# Editing a nanobody against a bacterial urease-associated protein

The target is a bacterial urease-associated protein: MALELRPNCEGCDKDLPPAATDAMICSYECTWCSACVDRLRNVCPNCGGGFVPRPIRPATEWRPGLSVAQRPASTRRVHMSFSWVQAQELSAALAGIDPAAR

The starting nanobody, numbered sequentially along its chain: QVQLQESGGGLVQAGGSLRLSCAASEHTFKAFKMGWFRQAPGKEREFVAAILTKIDLPYYADSVKGRFTISRDNAKRTQYLQMSSLKPEDTAVYYCAATNGFRLGFDEDNFDYWGQGTQVTVSS

Modelled complex:
């Protein structure tokens, strides 16, 4: 299975197309823009883990069968189902703990 | 086997206190999130309180914050809701709920397991 490229930030609904350089993902592939990750203080509201920059999937088929066209991004938009206050309470509890120690 | 079982409901006068208990199976007590909802006659079931079980981080509905306290006893596999300064509008059937889902949210759709409910009646 390949990494699912999701179309939007769960926090602010900003478009995050495959080439976006400000898309961030957690280990369960929740997708947020870098500004919203800063607001979360690097605490994923769904798993508690940290975020990393999302890898770029090339448009060019450098290897046969592997490209954005051959392995397209998801079109399903996801939005946070909780308030920023609720997310930030979790952030306050966890942000002082290095992600590897969580 | 029963997954969640509430007890401790009853009739109490306004300003009084009551502690609800929720006994959980071993599997259900290990849930990521456990909580309490309530449903007054003719109303939708509403969120009251929940706790993220691994870190003991509680969340409360605004209407009960400062008056209700959620807690857990691991040895007894029991969750508690301590209710203080009770008001007639707290009258409802109270449900214990749990989920293994890791999603933060506190809508009733976020909970997988439900108790049968216990009646709390607050008289004026």
């Amino acid at each position: 299975m390949a990494l699912e490229l999701r179309p939007n930030c769960e926090g602010c609904d900003k478009d995050l197309p495959p080439a976006a350089t400000d898309a961030m993902i957690c280990s369960y592939e929740c997708t947020w823009c870098s500004a919203c990750v800063d607001r979360l203080r690097n605490v994923c509201p769904n798993c508690g883990g940290g975020f990393v920059p999302r890898p770029i999937r090339p448009a060019t088929e450098w290897r046969p069968g592997l490209s954005v066209a051959q392995r397209p991004a998801s079109t399903r938009r996801v939005h946070m189902s909780f308030s920023w206050v609720q997310a930030q309470e979790l952030s306050a509890a966890l942000a002082g703990i290095d992600p590897a120690a969580r | 086997q029963v997954q969640l079982q509430e007890s401790g409901g009853g009739l109490v006068q306004a300003g009084g206190s009551l502690r609800l208990s929720c006994a959980a199976s071993e599997h259900t007590f290990k849930a990521f999130k456990m909580g309490w909802f309530r449903q007054a006659p003719g109303k939708e079931r509403e969120f009251v309180a929940a706790i993220l079980t691994k870190i003991d981080l509680p969340y409360y509905a605004d209407s009960v914050k400062g008056r209700f306290t959620i807690s857990r006893d691991n040895a007894k596999r029991t969750q508690y809701l301590q209710m203080s300064s009770l008001k007639p509008e707290d009258t409802a059937v109270y449900y214990c709920a749990a989920t293994n889902g890791f999603r933060l949210g506190f809508d009733e759709d976020n909970f997988d397991y439900w108790g049968q409910g216990t009646q709390v009646t607050v008289s004026s």

All structures and outcomes here are computed predictions, untested by experiment.

## Phe102→Trp, Leu104→Phe

Problem: Is this pair of binder edits beneficial, detrimental or neutral?

Solution: Detrimental, by prediction. In the starting binder's CDR3 loop, Phe102 rests on target Asn46 and Cys47, and Leu104 on target Pro45, Phe82, Gln86 and Ala87. The candidate has no reliable pose, perhaps because the larger side chains crowd these surfaces. The starting nanobody remains the working design.

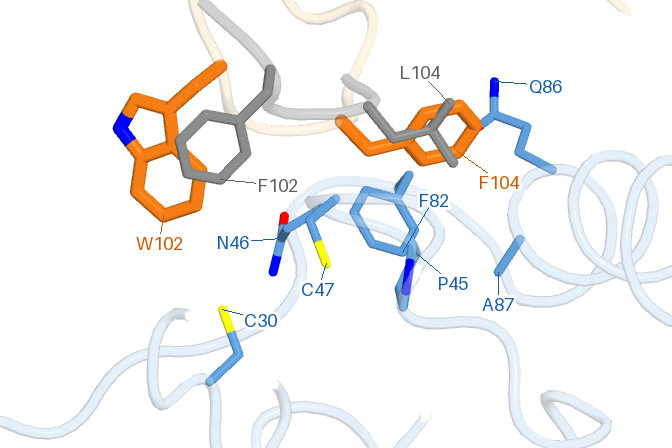
Phe102→Trp and Leu104→Phe near target Pro45, Asn46 and Phe82, with old side chains gray, new ones orange and target residues blue. In every panel, a dashed line is a polar contact in that particular model; only those that persist from model to model count as bonds in the text.

## Arg103→Tyr, Phe106→Leu

Problem: True or false: these edits would favor binding.

Solution: False; they are predicted to disfavor it. Binder Arg103 only grazes target Asn46, while Phe106 lies against target Gln86. Losing that ring may matter, but the candidate cannot be placed confidently.

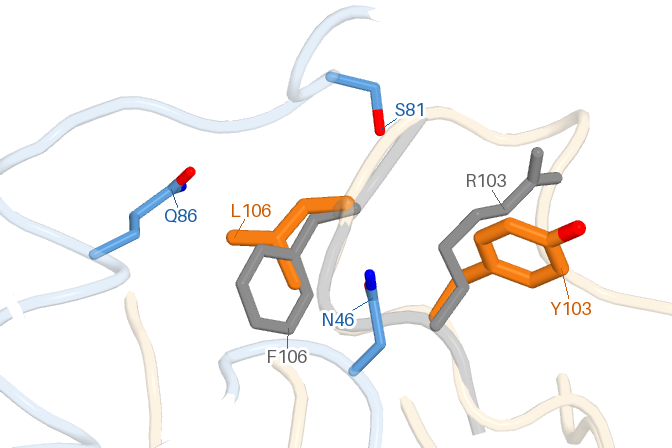
Arg103→Tyr and Phe106→Leu overlaid on the earlier pose, near target Asn46 and Gln86.

## Arg103→Lys, Phe106→Asp

Problem: Better binder, worse binder or equivalent?

Solution: A worse predicted binder, with an uncertain pose. Lysine preserves the positive charge, so suspicion falls on aspartate replacing the ring against target Gln86.

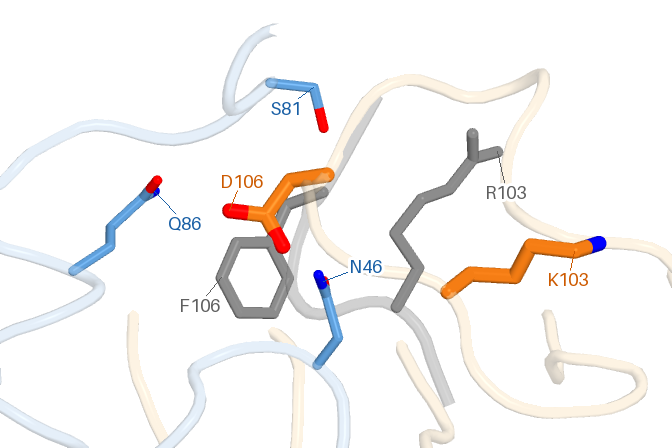
Arg103→Lys and Phe106→Asp overlaid on the earlier pose, near target Asn46 and Gln86.

## Leu57→Pro, Asp107→Ile

Problem: Which label fits: beneficial, detrimental or neutral?

Solution: Detrimental, as modelled. Leu57, in the binder's CDR2, leans on target Leu90, and Asp107 brushes target Ser81. Proline may sacrifice that leucine pairing or bend the backbone, though no dependable pose shows this.

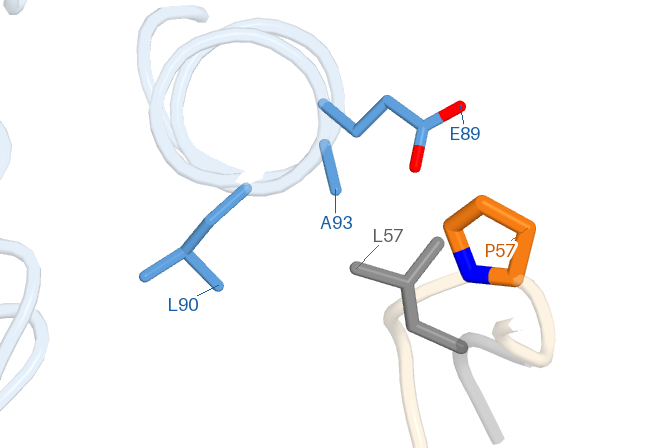
Leu57→Pro overlaid on the earlier pose, near target Glu89, Leu90 and Ala93.

## Leu52→Val, Ile55→Val, Tyr59→Asp

Problem: True or false: this candidate would bind better than the working design.

Solution: False; it is expected to bind worse. Binder Leu52 skims target Leu90, Ile55 meets target Leu94, and Tyr59 covers target Gln86 and Glu89, hydrogen-bonding to the former's backbone. The new pose is unresolved, but shorter side chains could loosen the packing, and aspartate could repel Glu89.

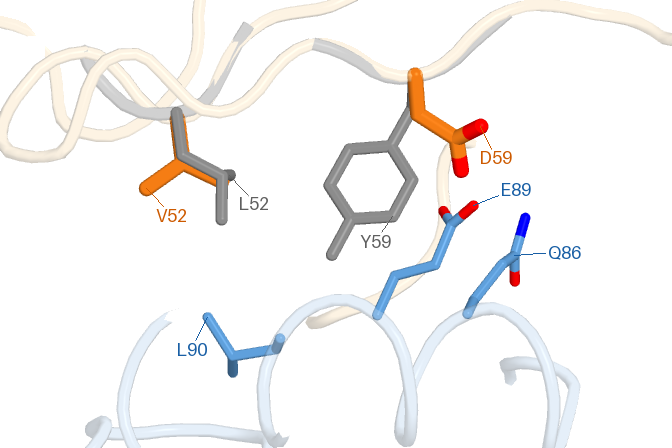
Leu52→Val and Tyr59→Asp overlaid on the earlier pose, near target Gln86, Glu89 and Leu90.

## Phe102→Gln, Arg103→Leu, Asn110→Asp

Problem: Is this binder better, worse or equivalent?

Solution: Far better, by prediction, and it becomes the working design. Where arginine hardly reached target Asn46, binder Leu103 nestles against target Asn46, Cys47 and Leu90 and makes backbone-to-backbone hydrogen bonds with target Pro45 and Asn46. Binder Gln102 keeps the Asn46 contact but loses Cys47, and Asp110 newly grazes target Ser81. A nonpolar leucine bridging the target's loop and helix plausibly explains the gain, although no edit is isolated.

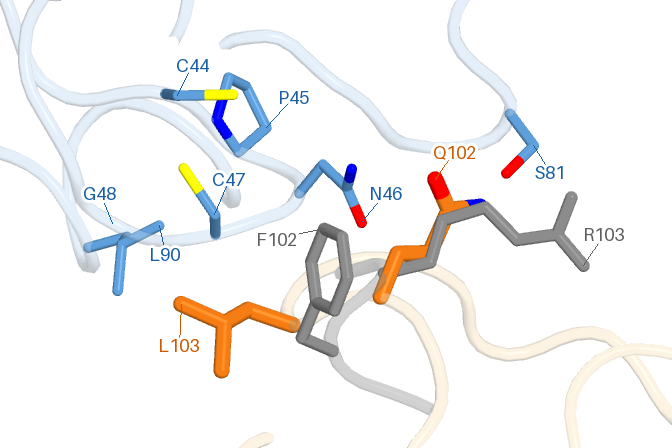
Phe102→Gln and Arg103→Leu near target Asn46, Cys47 and Leu90, with the old binder overlaid on the new pose.

## Leu103→Asn, Leu104→Arg

Problem: Choose one: beneficial, detrimental or neutral.

Solution: Strongly detrimental to predicted binding, with no trustworthy pose. Like Leu103, binder Leu104 now hydrogen-bonds to the backbone of target Pro45, and it packs against target Pro45, Phe82, Ala87 and Leu90. Polar and charged replacements probably suit this greasy surface poorly.

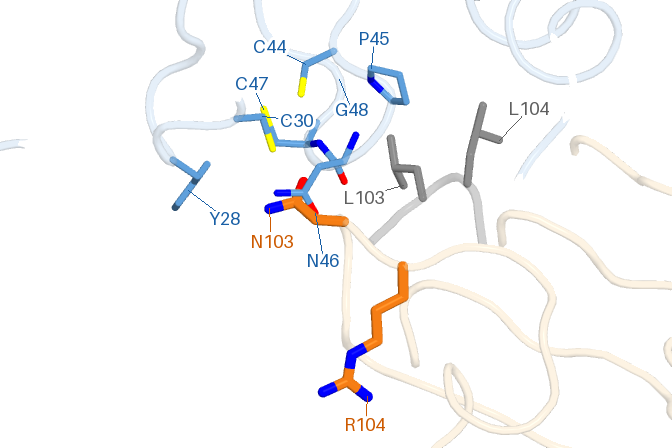
Leu103→Asn and Leu104→Arg overlaid on the earlier pose, near target Pro45, Asn46 and Cys47.

## Leu52→Trp, Leu103→Phe, Leu104→Ile

Problem: True or false: this combination would favor binding.

Solution: False; modelled binding is far worse. All three binder leucines reach target Leu90, Leu52 only faintly. Their replacements are also nonpolar, yet find no convincing pose, suggesting that shape matters too.

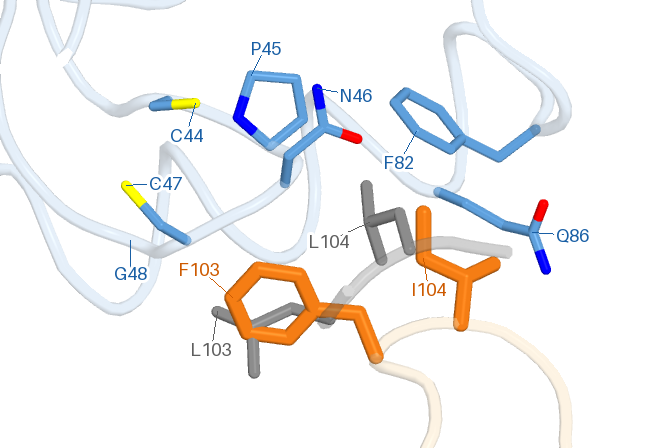
Leu103→Phe and Leu104→Ile near target Pro45, Asn46 and Phe82.

## Leu52→Ala, Ile55→Leu, Tyr59→Phe

Problem: Do these edits make a better, worse or equivalent binder?

Solution: A far worse one, as computed. The original residues line the target helix from Gln86 to Leu94, with binder Tyr59 hydrogen-bonding to the backbone of target Gln86 and Leu90. Phenylalanine lacks the hydroxyl, but with simultaneous edits and an uncertain pose, the cause stays open.

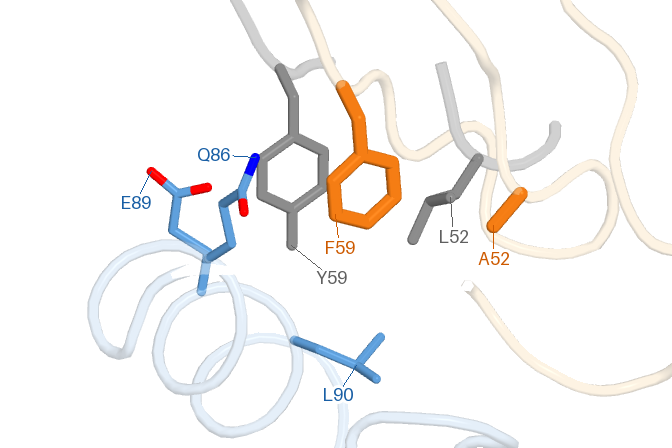
Leu52→Ala and Tyr59→Phe near target Gln86, Glu89 and Leu90.

## Tyr59→Phe, Asp107→Leu

Problem: Beneficial, detrimental or neutral?

Solution: Beneficial, by prediction, and both edits join the working design. Binder Phe59 stays on target Gln86, giving up the hydrogen bonds and the contact with target Glu89. Binder Leu107 settles against target Ser81, which aspartate only brushed. The tyrosine's hydrogen bonds thus look dispensable, though the new packing may be offsetting their loss.

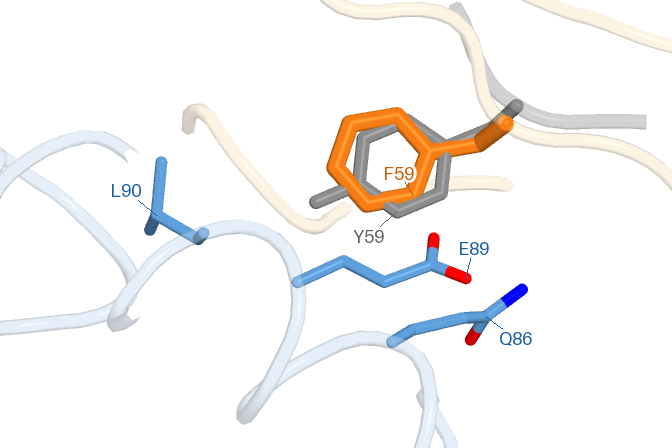
Tyr59→Phe near target Gln86, Glu89 and Leu90.

## Leu104→Asn, Gly105→Tyr

Problem: True or false: this pair would improve binding.

Solution: False; predicted binding falls sharply, and no clear pose emerges. Asparagine likely mismatches the nonpolar patch around target Phe82 and Ala87. Tyrosine also adds bulk where binder Gly105 skims target Ser81.

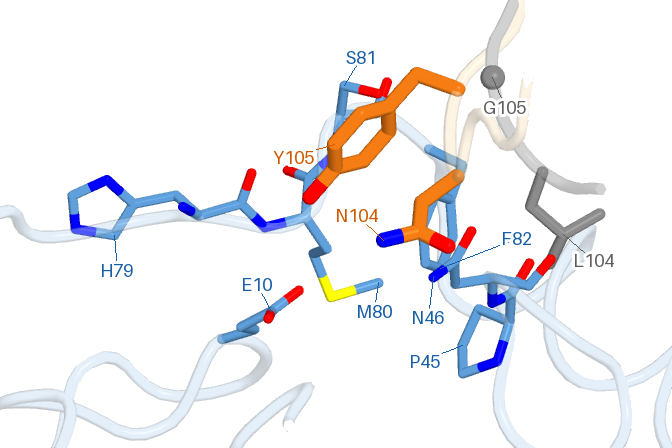
Leu104→Asn and Gly105→Tyr overlaid on the earlier pose, near target Pro45, Ser81 and Phe82.

## Gln102→Phe, Leu103→Arg

Problem: Better binder, worse binder or equivalent?

Solution: A far worse predicted binder. Binder Phe102 extends beyond target Asn46 to Cys47, Gly48 and Leu90, but Arg103 holds only Asn46, losing leucine's other packing and its hydrogen bond to target Pro45. Binder Phe106 also loses target Phe82. Extra contact at 102 apparently cannot replace leucine at 103.

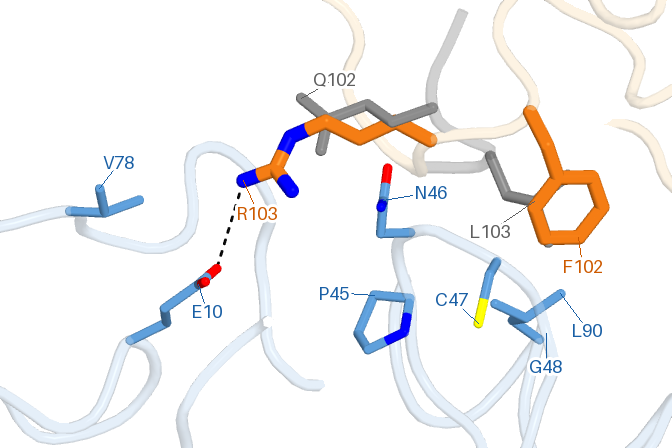
Gln102→Phe and Leu103→Arg near target Asn46, Cys47 and Leu90.

## Leu52→Ile, Leu103→Gly

Problem: Are these edits beneficial, detrimental or neutral?

Solution: Highly detrimental in the prediction, leaving the pose in doubt. Binder Leu52 scarcely meets target Leu90, so the likelier cause is glycine, which removes the side chain lying on target Asn46, Cys47 and Leu90 and may loosen CDR3.

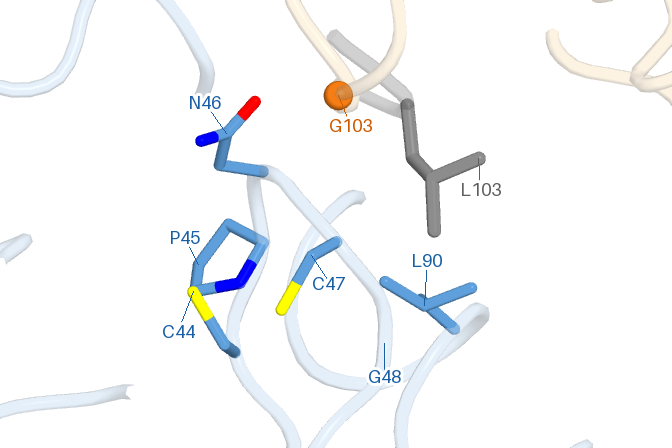
Leu103→Gly overlaid on the earlier pose, near target Asn46, Cys47 and Leu90.

## Gln102→Ala, Gly105→Asn

Problem: True or false: these edits would favor binding.

Solution: True, as modelled, and both are carried forward. Binder Ala102 rests on target Asn46 as glutamine did, and Asn105 grazes target Ser81 as glycine did. The contacts do not explain the gain.

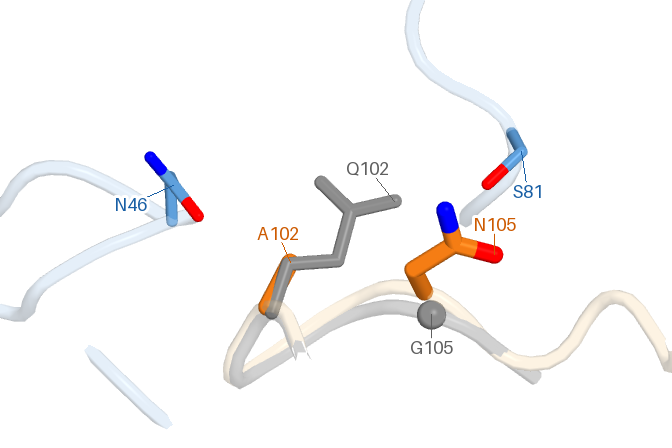
Gln102→Ala and Gly105→Asn near target Asn46 and Ser81.

## Leu52→Phe, Leu103→Phe

Problem: Is this candidate better, worse or equivalent?

Solution: Far worse in computed binding. Binder Phe103 adds target Gly48 and Leu94 but loses the backbone hydrogen bond to target Pro45. Binder Phe52 loses its light touch on target Leu90, while Phe59 gains target Glu89 and Leu90. Backbone fit may matter more than broader contact.

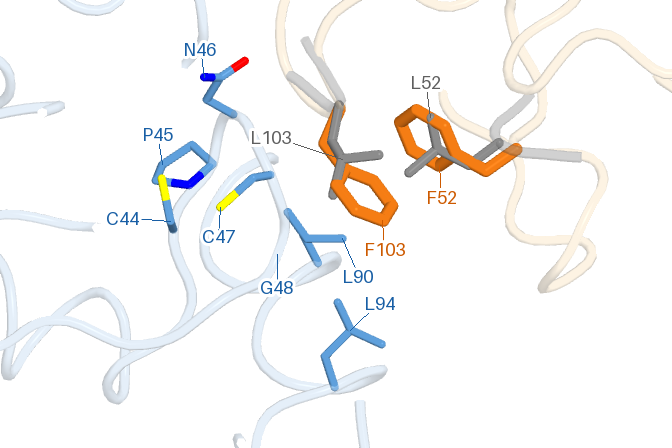
Leu52→Phe and Leu103→Phe near target Pro45, Gly48, Leu90 and Leu94.

## Ile55→Pro, Phe59→Leu

Problem: Which label applies: beneficial, detrimental or neutral?

Solution: Strongly detrimental, by prediction. Binder Pro55 presses on target Leu90, Ala93 and Leu94, which isoleucine only brushes in the working design, and Leu59 reaches target Glu89 besides Gln86. These gains leave the outcome unexplained; proline may strain CDR2, or the lost ring may matter.

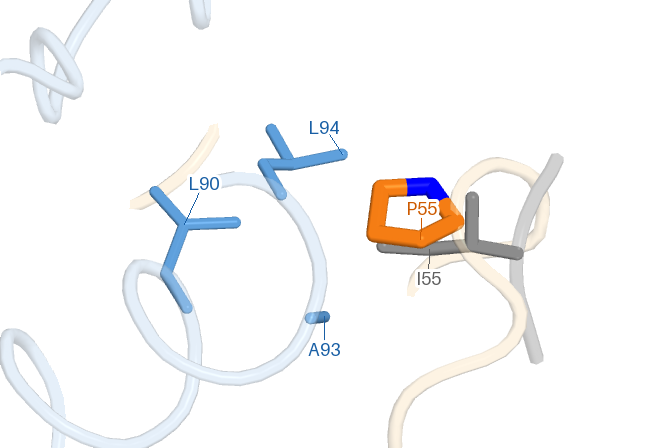
Ile55→Pro near target Leu90, Ala93 and Leu94.

## Leu103→Ile, Leu104→Thr

Problem: True or false: this candidate would bind better.

Solution: False; it is predicted to bind far worse and has no reliable pose. Both replacements branch next to the backbone, which may disturb the hydrogen bonds to target Pro45 and Asn46. Threonine also offers target Phe82 less nonpolar surface.

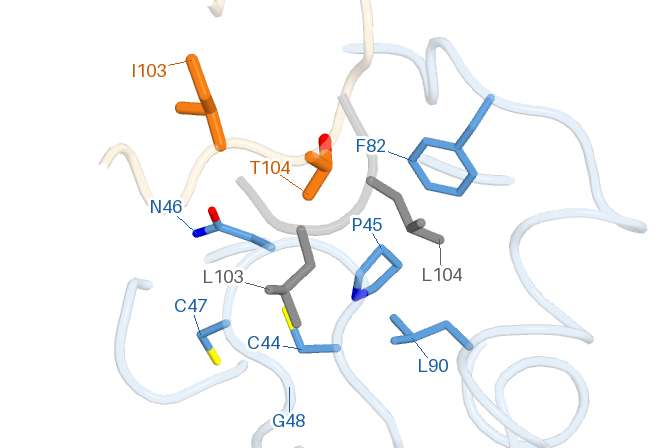
Leu103→Ile and Leu104→Thr overlaid on the earlier pose, near target Pro45, Asn46 and Phe82.

## What this target wants

The best design, predicted to bind far better than the start, carries Tyr59→Phe, Phe102→Ala, Arg103→Leu, Gly105→Asn, Asp107→Leu and Asn110→Asp: QVQLQESGGGLVQAGGSLRLSCAASEHTFKAFKMGWFRQAPGKEREFVAAILTKIDLPFYADSVKGRFTISRDNAKRTQYLQMSSLKPEDTAVYYCAATNGALLNFLEDDFDYWGQGTQVTVSS

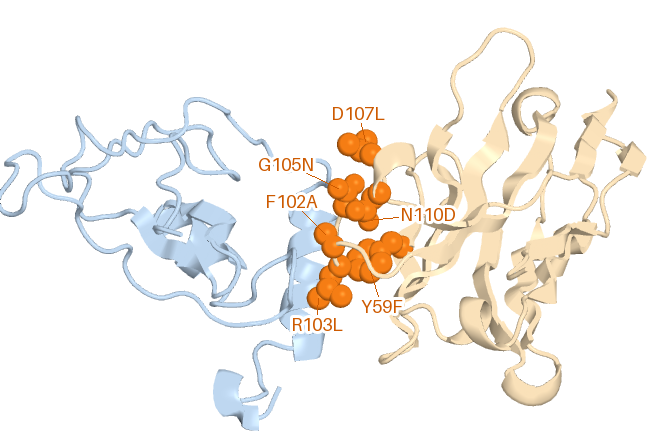
The final complex, with the target pale blue, the binder pale orange and the changed side chains as orange spheres.

The predictions favor leucines at binder positions 103 and 104. In the confidently modelled final interface, their backbones pair with the target loop at Pro45 and Asn46, while their side chains reach target Cys47, Phe82, Ala87 and Leu90. Every candidate replacing either leucine fares far worse, whether with polar, charged, aromatic, β-branched or glycine residues, though always alongside another edit.

Around this core, the favored binder has Leu57 on target Leu90, Phe59 on target Gln86, Phe106 on target Phe82 and Gln86, and Leu107 on target Ser81. A small alanine suffices at 102. With the same caution about combined edits, the predictions discourage proline at binder positions 55 or 57, aspartate or leucine in place of the rings at 59 and 106, and bulk that adds contact at the expense of the backbone pairing.